# An antibody interface with a Bradyrhizobium DUF2188 protein

The target was a DUF2188 domain-containing protein from Bradyrhizobium.

Target sequence: MTNASDAPPPGWLFKVENHEGDPFARYIAARIADVDEATEAVREVVEEKIVTPDRNLNKVEVEGMQPGEVRPYNV

Starting antibody Fv, numbered sequentially along each chain: VH: EVQLLQSGAELVRPGALVKLSCKASGFDTKKYYIHWVKQRPEQGLEWFGWISFRFGSTIYDPKFQGKASITADTSSNTAYLQLSSLTSEDTAVYYCAGSKIDDDVLDYWGQGTSVTVSS VL: DVLMTQTPLSLPVSLGDQASISCRSSQSLVFKHTPSELEWYLQKPGQSPKLLIYKASNRASGVPDRFSGSGSGTDFTLKISRVEAEDLGVYYCFQNFYVPYTFGGGTKLEIK

Computed backbone of the complex, before any changes:
């Protein structure tokens, strides 16, 4: 039996730093399930910054995003 | 460099609909978002939504859902604001402002569009 | 909604005075130990707002060093060390983390 409830989480939260230990780190959400693809999508838009996966995002957290979208994380 | 040019002033009657535009130049659609900000006469600033040019996705202040509809046309680098069922409470200057994805700092502002709702 | 409370509402000064403007948020603006997501904007008469300070304390490009921001969490201050005529207008704090994003009510800096 296969069903969508076993699908990997649809997104990732990333920490973005200018340098390791940057006190001005910020966070970007990506609606991309594969962490390597999500990391590359974030790197494309943050110009030579350190991009580190932080945690998965669940379906509710990505609900307003298009598949493949990256955006500033907000609550 | 990014510049935001907004459409001209509007004088309209209650119950009408208007569509305002915000044309971006020097704009990288991968990196910039357009926000909309309302300022009633002699009043403060009120943010009410944003749109991603790249993805067309929006976030609204719930108080403006149903009143405001934010759209964008990537082929013309233009964001639009449609205001419906206008009342005197909608009389204001409407600004568009641009921010980068890696923060929501409103770096670039349009000149504002004055909307006057008059019976 | 996160309420942003500015004081004072009006701040009369003489040119050359120091000015200090307070902004208080109803919720902490710190996320995962990063600097607070708090900005300051100046709207001069007849103009669009312009960014002065971001992440509570960082001056935007071209902003004179007489402007400084401080604070973290819920309490923030903008200081102008020597007020000049070009500094007159309305100052707004702004939080851009909790949706909806919210401005403070504004502080009008004016000559007494």
């Amino acid at each position: 039996m296969t069903n969508a409830s076993d699908a990997p989480p649809p997104g990732w939260l990333f920490k973005v730093e200018n340098h390791e230990g940057d006190p001005f780190a910020r966070y970007i959400a990506a609606r991309i399930a594969d962490v390597d693809e999500a990391t590359e999508a974030v790197r494309e838009v943050v110009e030579e910054k350190i991009v580190t996966p932080d945690r998965n995002l669940n379906k509710v957290e990505v609900e307003g995003m298009q598949p493949g979208e990256v955006r500033p994380y907000n609550v | 460099e990014v510049q935001l040019l907004q459409s001209g002033a509007e004088l309209v009657r209650p119950g009408a609909l208007v569509k305002l535009s915000c044309k971006a130049s020097g704009f990288d659609t991968k990196k910039y978002y357009i926000h909309w900000v309302k300022q009633r006469p002699e009043q403060g600033l009120e943010w009410f939504g944003w749109i991603s040019f790249r993805f067309g996705s929006t976030i609204y202040d719930p108080k403006f859902q149903g009143k405001a509809s934010i759209t964008a046309d990537t082929s013309s680098n233009t964001a639009y604001l449609q205001l419906s069922s206008l009342t005197s409470e909608d009389t204001a200057v409407y600004y568009c402002a641009g921010s980068k994805i890696d923060d929501d700092v409103l770096d670039y502002w349009g000149q504002g569009t004055s909307v006057t709702v008059s019976s | 909604d996160v309420l942003m409370t500015q004081t004072p509402l009006s701040l009369p000064v003489s040119l050359g005075d120091q000015a200090s403007i307070s902004c208080r948020s109803s919720q902490s603006l710190v996320f995962k130990h990063t600097p607070s997501e708090l900005e300051w904007y100046l709207q001069k008469p007849g103009q669009s707002p312009k960014l002065l300070i971001y992440k509570a304390s960082n001056r935007a490009s071209g902003v004179p060093d007489r402007f400084s921001g401080s604070g973290s969490g819920t309490d923030f201050t903008l200081k102008i060390s020597r007020v000049e005529a070009e500094d007159l207008g309305v100052y707004y704090c702004f939080q851009n983390f909790y949706v909806p994003y919210t401005f403070g009510g504004g502080t009008k800096l004016e000559i007494k």

All structures and binding effects here were computed from predicted interfaces, and none was measured.

## The target's Val46 and its Gln66–Val75 stretch

The first step paired heavy-chain D102V with light-chain F97L. Asp102, in CDR-H3, had touched the target's Val46 and formed a salt bridge with Lys49; Phe97, in CDR-L3, had rested on target Tyr73, Asn74 and Val75. The pair was predicted to destabilize the complex greatly and was dropped. Val102 reached target Ile28 and Arg26 but gave up the salt bridge, Leu97 held only Val75, and light-chain Val99 lost its backbone hydrogen bond to Val75. Together, these losses may have outweighed the new contacts.

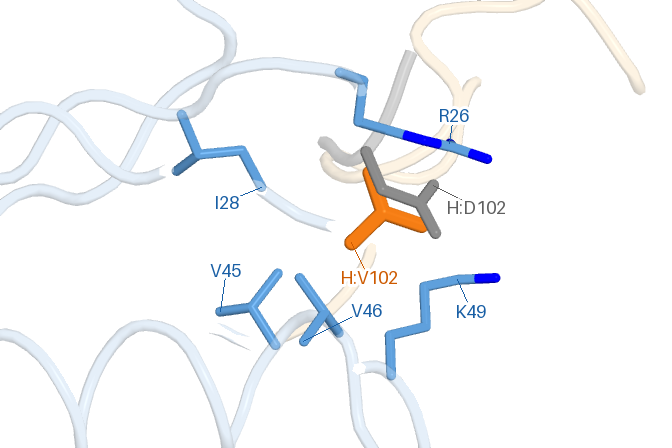
Heavy-chain D102V near target Arg26, Ile28, Val46 and Lys49, with the old side chain gray, the new one orange and the target blue. Here and below, any dashes link polar atoms that lie close in one sampled model; the text counts only contacts that most of the models share.

Step 2 combined heavy-chain F55W and light-chain N58L. Phe55, in CDR-H2, had lain across the target's Gln66, Gly68 and Glu69, while Asn58, in CDR-L2, met its Phe24. Predicted affinity increased, and this became the working design. Trp55 extended to target Val70, and Leu58 stayed against Phe24. A broader ring over the strand and a nonpolar partner for phenylalanine could each have helped.

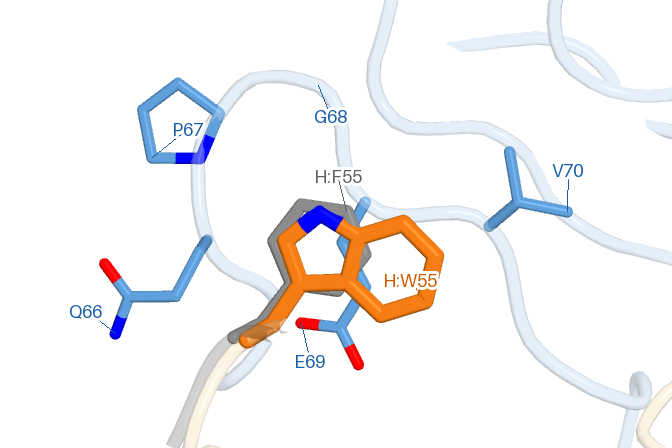
Heavy-chain F55W beside the target stretch from Gln66 to Val70.

Step 3 brought heavy-chain I101L and light-chain F31P, L58N and Y101H. Ile101 had contacted the target's Val45, Val70 and Arg71; Phe31 its Tyr27 and Tyr73; Leu58 its Phe24; and Tyr101 had hydrogen-bonded to its Asn74. The result was a predicted loss, and the swaps were discarded. Leu101 added target Pro72 and Asn58 kept Phe24, but Pro31 had no stable contact and His101 only grazed Asn74. Removing the ring that met the target tyrosines was one plausible cause.

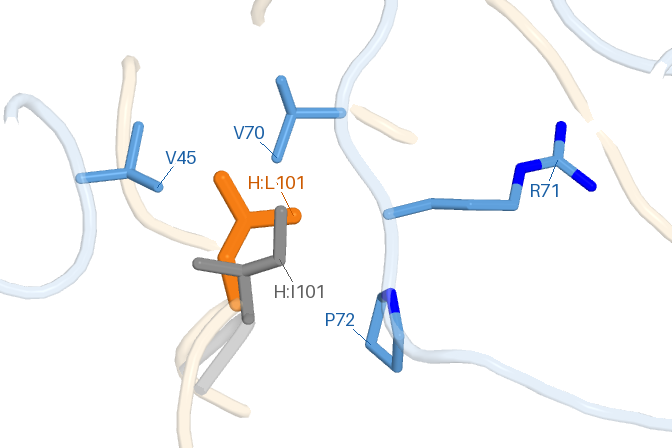
Heavy-chain I101L among target Val45, Val70, Arg71 and Pro72.

## CDR-L1 and the surface around target Tyr27

Step 4 made the light-chain swaps F31Y, H33D, P35A and Y98H. Phe31 had met the target's Tyr27 and Tyr73, Pro35 its Pro23 and Phe24, and Tyr98 its Val75; His33 had no regular partner. The set was predicted to stabilize the complex and was carried forward. Tyr31 added target Leu13 and a hydrogen bond to Arg55, while Asp33 formed a salt bridge with Lys15 and a hydrogen bond to Tyr27. Ala35, which has the amide hydrogen that proline lacks, bonded to the backbone of target Pro23, and His98 stayed on Val75. The new polar pairings probably contributed, though none was tested alone.

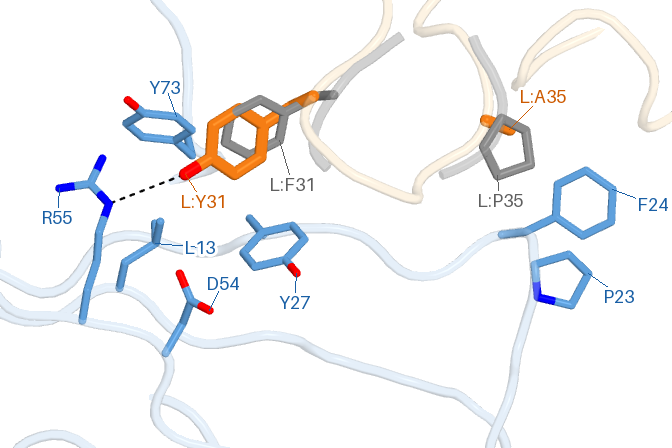
Light-chain F31Y and P35A with target Leu13, Pro23, Phe24, Tyr27, Arg55 and Tyr73.

Light-chain D33N and A35I followed in step 5. Asp33 had engaged the target's Lys15 and Tyr27, and Ala35 its Pro23 and Phe24. Predicted affinity decreased, so neither was kept. Uncharged Asn33 lost its partners, whereas Ile35 preserved the backbone bond and pressed against target Pro23 and Phe24. The missing salt bridge or the bulkier branched side chain may have been responsible.

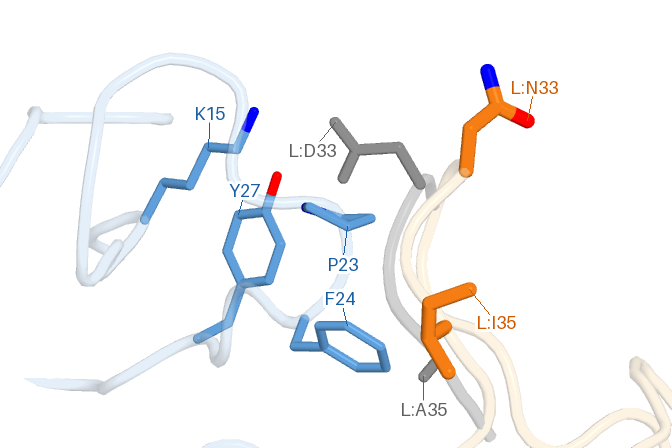
Light-chain D33N and A35I near target Lys15, Pro23, Phe24 and Tyr27.

Step 6 tried heavy-chain I59L with light-chain Y31M. Ile59, in CDR-H2, had only brushed the target's Arg71 and Asn74, while Tyr31 touched its Leu13, Tyr27, Arg55 and Tyr73. Predicted affinity was essentially unchanged, and the working design stood. Leu59 remained marginal, and Met31 retained only target Tyr27. Reaching that ring may have been enough, which would distinguish methionine from the earlier proline.

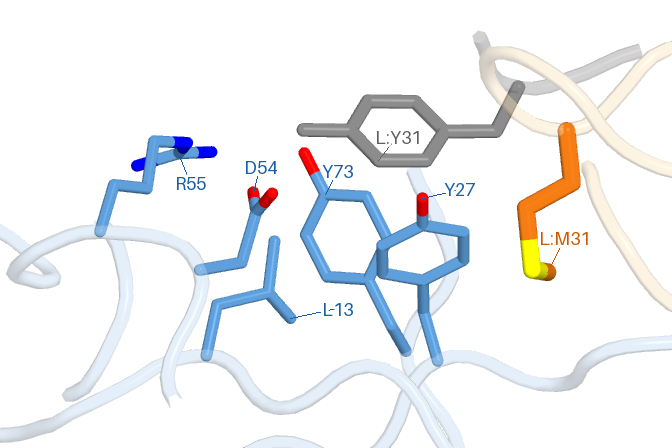
Light-chain Y31M beside target Leu13, Tyr27, Arg55 and Tyr73.

## The central loops and the target's final residues

Step 7 revisited heavy-chain D102V and light-chain F97L, adding light-chain V99L. Asp102 had engaged the target's Arg26, Val46 and Lys49; Phe97 its Tyr73 through Val75; and Val99 its Asn74. A predicted gain made this the working design. Val102 lay against target Val46 and Lys49, Leu97 made backbone hydrogen bonds to Asn74 and Val75, and Leu99 stayed on Asn74. The reversal from step 1 could have come from Leu99 or from the swaps adopted in between. Either way, the same pair fared differently in new surroundings.

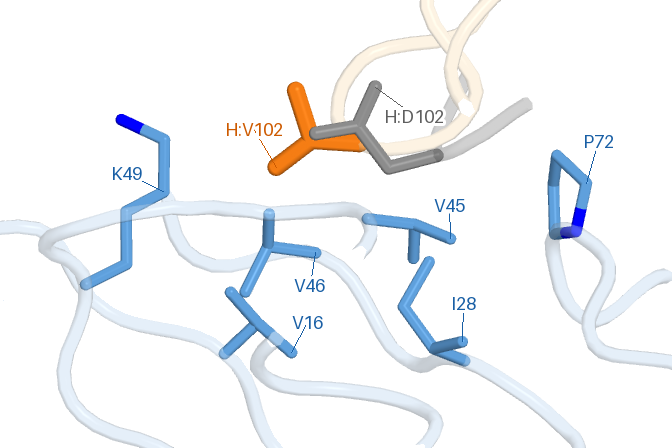
Heavy-chain D102V near target Ile28, Val45, Val46 and Lys49.

In step 8 the light chain received A35P, L58I and N96R. Ala35 had bonded to the target's Pro23 backbone, Leu58 had touched its Phe24, and Asn96, in CDR-L3, had made a backbone hydrogen bond with its Arg26. These swaps were predicted to destabilize the complex and were set aside. Ile58 kept Phe24, but Pro35 could not donate the backbone bond, and Arg96 placed a positive charge near target Arg26. Both the lost bond and charge repulsion were plausible costs.

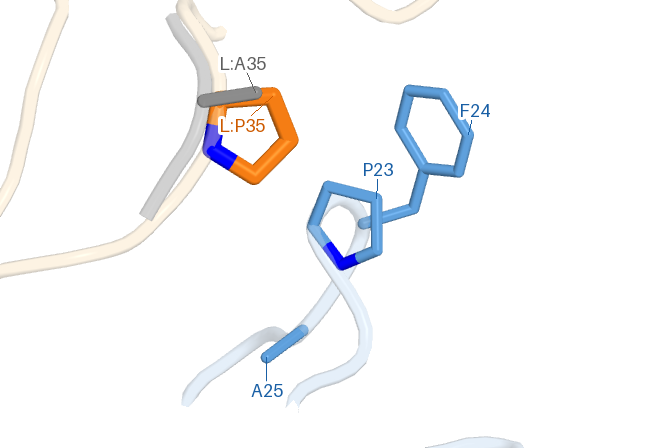
Light-chain A35P against target Pro23, Phe24 and Ala25.

Step 9 joined heavy-chain D104S to light-chain L58F and Y101V. Asp104, in CDR-H3, had rested on the target's Pro72, Leu58 on its Phe24, and Tyr101 had hydrogen-bonded to its Asn74. The predicted loss was large, and the working design was retained. Phe58 still met Phe24, but Ser104 scarcely reached Pro72 and Val101 lost Asn74. Heavy-chain Tyr33 and Ile101 also slipped off target Arg71, suggesting that shortening these side chains had loosened the wider interface.

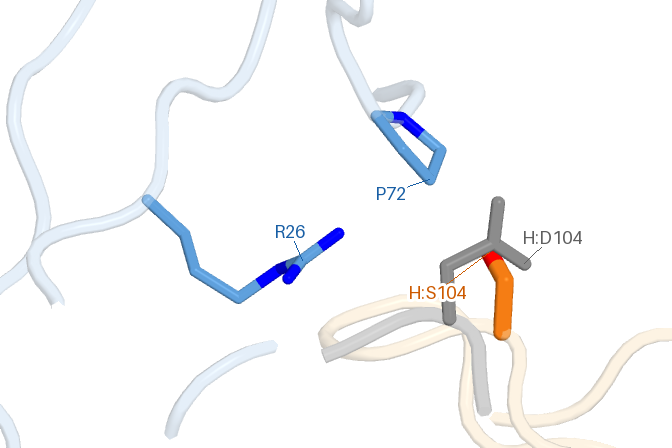
Heavy-chain D104S with target Arg26 and Pro72.

Heavy-chain D104Y and light-chain L99D made up step 10. Asp104 had contacted the target's Pro72, and Leu99 its Asn74. Predicted affinity decreased, and both were abandoned. Tyr104 kept Pro72, while Asp99 found no lasting partner. Losing the Asn74 contact may have mattered, as may replacing the acid at heavy-chain 104, a change shared with step 9.

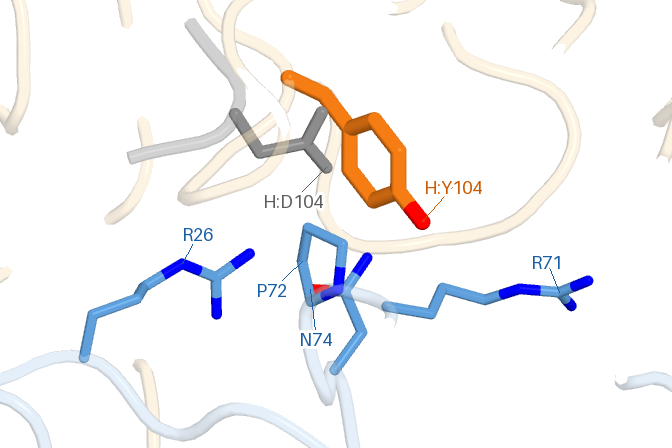
Heavy-chain D104Y near target Arg26, Arg71, Pro72 and Asn74.

Step 11 introduced heavy-chain W50L and light-chain Y101N. Trp50, in CDR-H2, had lain against the target's Arg71, and Tyr101 against its Asn74. This was a predicted loss and was not carried forward. Neither smaller replacement maintained contact with the target. Tryptophan offers arginine a broad aromatic face, so its removal was a likely contributor, though the swaps were not separated.

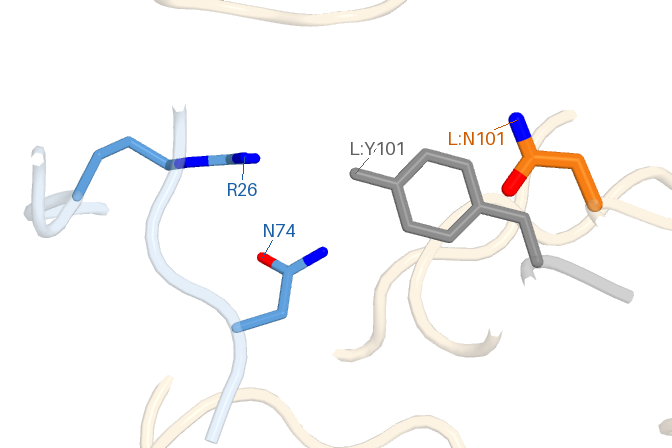
Light-chain Y101N with target Arg26 and Asn74.

## CDR-H1 and the flanking loops

Step 12 changed neighbors in heavy-chain CDR-H1, with Y32S and Y33L. Tyr32 had no consistent target contact; Tyr33 had hydrogen-bonded to the backbone of the target's Val70 and touched Arg71 and Pro72. The pair was predicted to stabilize the complex and entered the working design. Ser32 stayed clear of the target, Leu33 touched only Pro72, and heavy-chain Asp28 came near the similarly charged target Glu47. These contacts did not explain the gain.

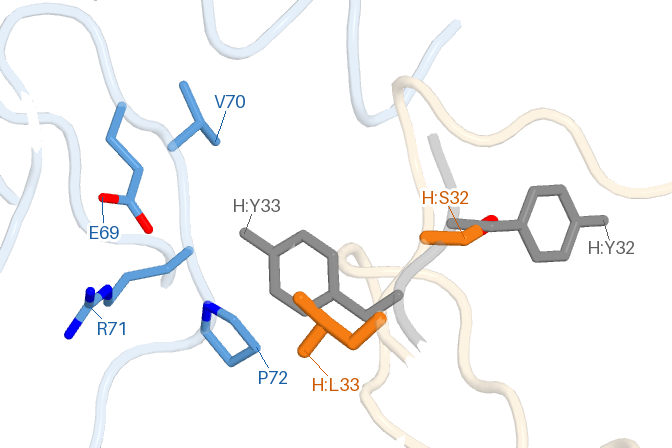
Heavy-chain Y32S and Y33L beside the target stretch from Glu69 to Pro72.

Step 13 tested light-chain S57K and Y101Q. Ser57, in CDR-L2, had skimmed the target's Phe24, and Tyr101 had bonded to its Asn74. Predicted affinity held about level, and neither was adopted. Lys57 made no stable contact, and Gln101 barely reached Asn74. The tyrosine's hydrogen bond thus seemed dispensable here, cautioning against blaming earlier losses on it alone.

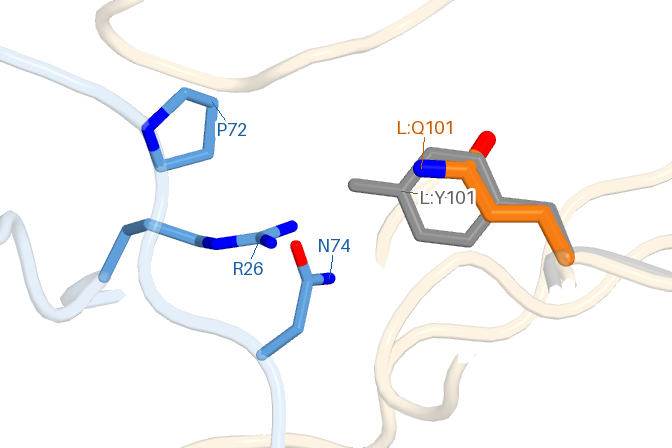
Light-chain Y101Q near target Arg26, Pro72 and Asn74.

Step 14 paired heavy-chain K30V with light-chain L97T. Lys30, in CDR-H1, had only grazed the target's Val45, while Leu97 made backbone bonds to its Asn74 and Val75. No clear change in affinity was predicted, so the working design stayed. Val30 lost contact, and Thr97 gave up Asn74 but kept the Val75 bond and packing. A link between backbones can survive different side chains, which may explain the tolerance.

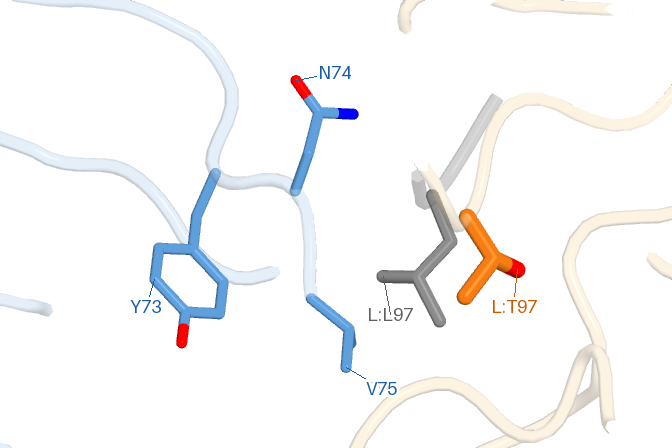
Light-chain L97T against target Tyr73, Asn74 and Val75.

Step 15 comprised heavy-chain L33I and I59V and light-chain S57G. Leu33 had touched the target's Pro72, while Ile59 and Ser57 had lightly met its Arg71 and Phe24, respectively. The set was predicted to be neutral and was not retained. Ile33 kept Pro72, Val59 remained peripheral and Gly57 lost contact. Conservative swaps and weak original contacts probably left little to change.

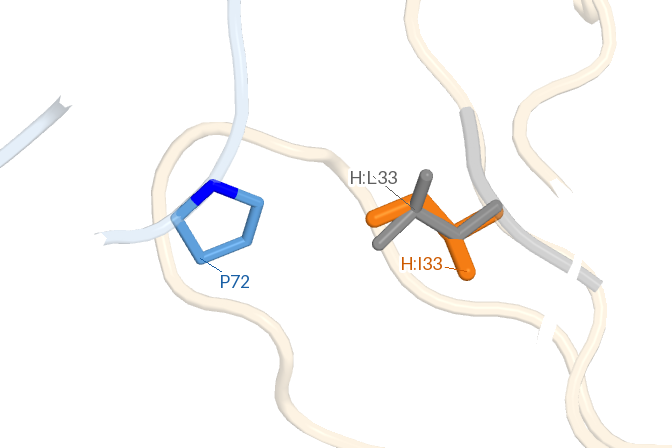
Heavy-chain L33I beside target Pro72.

Step 16 made light-chain D33T, L97F and L99Q. Asp33 had paired with the target's Lys15 and Tyr27, Leu97 with its Asn74 and Val75, and Leu99 with its Asn74. Predicted affinity was about the same, leaving the working design in place. Thr33 lost the salt bridge, but Phe97 added target Tyr73, and Gln99 hydrogen-bonded to Asn74 and the Val75 backbone. These additions may have offset the loss, or the salt bridge may have mattered little.

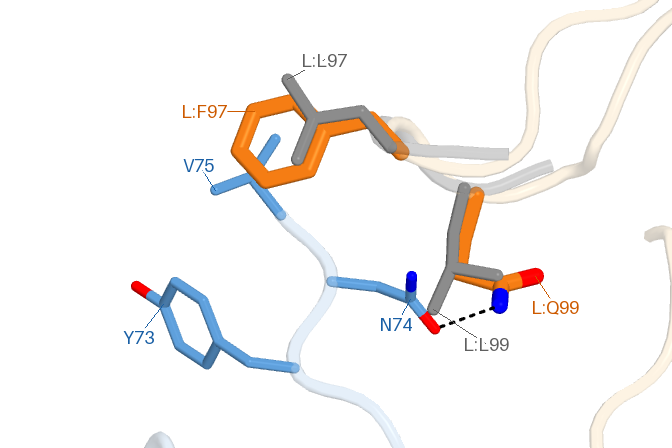
Light-chain L97F and L99Q with target Tyr73, Asn74 and Val75.

## What the target wants from a binder

The best design came from step 12 and showed a large predicted gain over the start. It carried heavy-chain Y32S, Y33L, F55W and D102V, and light-chain F31Y, H33D, P35A, N58L, F97L, Y98H and V99L.

Its sequence: VH: EVQLLQSGAELVRPGALVKLSCKASGFDTKKSLIHWVKQRPEQGLEWFGWISFRWGSTIYDPKFQGKASITADTSSNTAYLQLSSLTSEDTAVYYCAGSKIVDDVLDYWGQGTSVTVSS VL: DVLMTQTPLSLPVSLGDQASISCRSSQSLVYKDTASELEWYLQKPGQSPKLLIYKASLRASGVPDRFSGSGSGTDFTLKISRVEAEDLGVYYCFQNLHLPYTFGGGTKLEIK

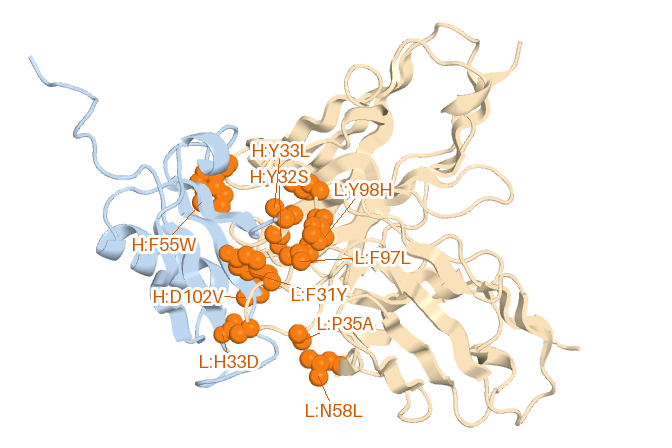
The whole final complex, with the target pale blue, the binder pale orange and side chains differing from the start as orange spheres.

The predictions favored broad coverage of the target's Gln66–Pro72 stretch by the heavy chain, with tryptophans at 50 and 55 and aliphatic residues at 33 and 101. Valine at heavy-chain 102 suited target Val46 and Lys49, though only in the later setting.

On the light chain, they favored a side chain at 31 long enough to reach target Tyr27, an acid at 33 facing Lys15, alanine at 35 bonding to Pro23, and leucine at 58 against Phe24. Near target Asn74 and Val75, they supported a backbone bond from light-chain 97, with leucine or glutamine at 99 and tyrosine or glutamine at 101.

Combinations with predicted losses pointed to avoiding proline at light-chain 31 or 35, a positive charge near target Arg26, aspartate at light-chain 99, and replacement of heavy-chain Trp50 or Asp104. Because swaps always came in groups, each preference remained an inference.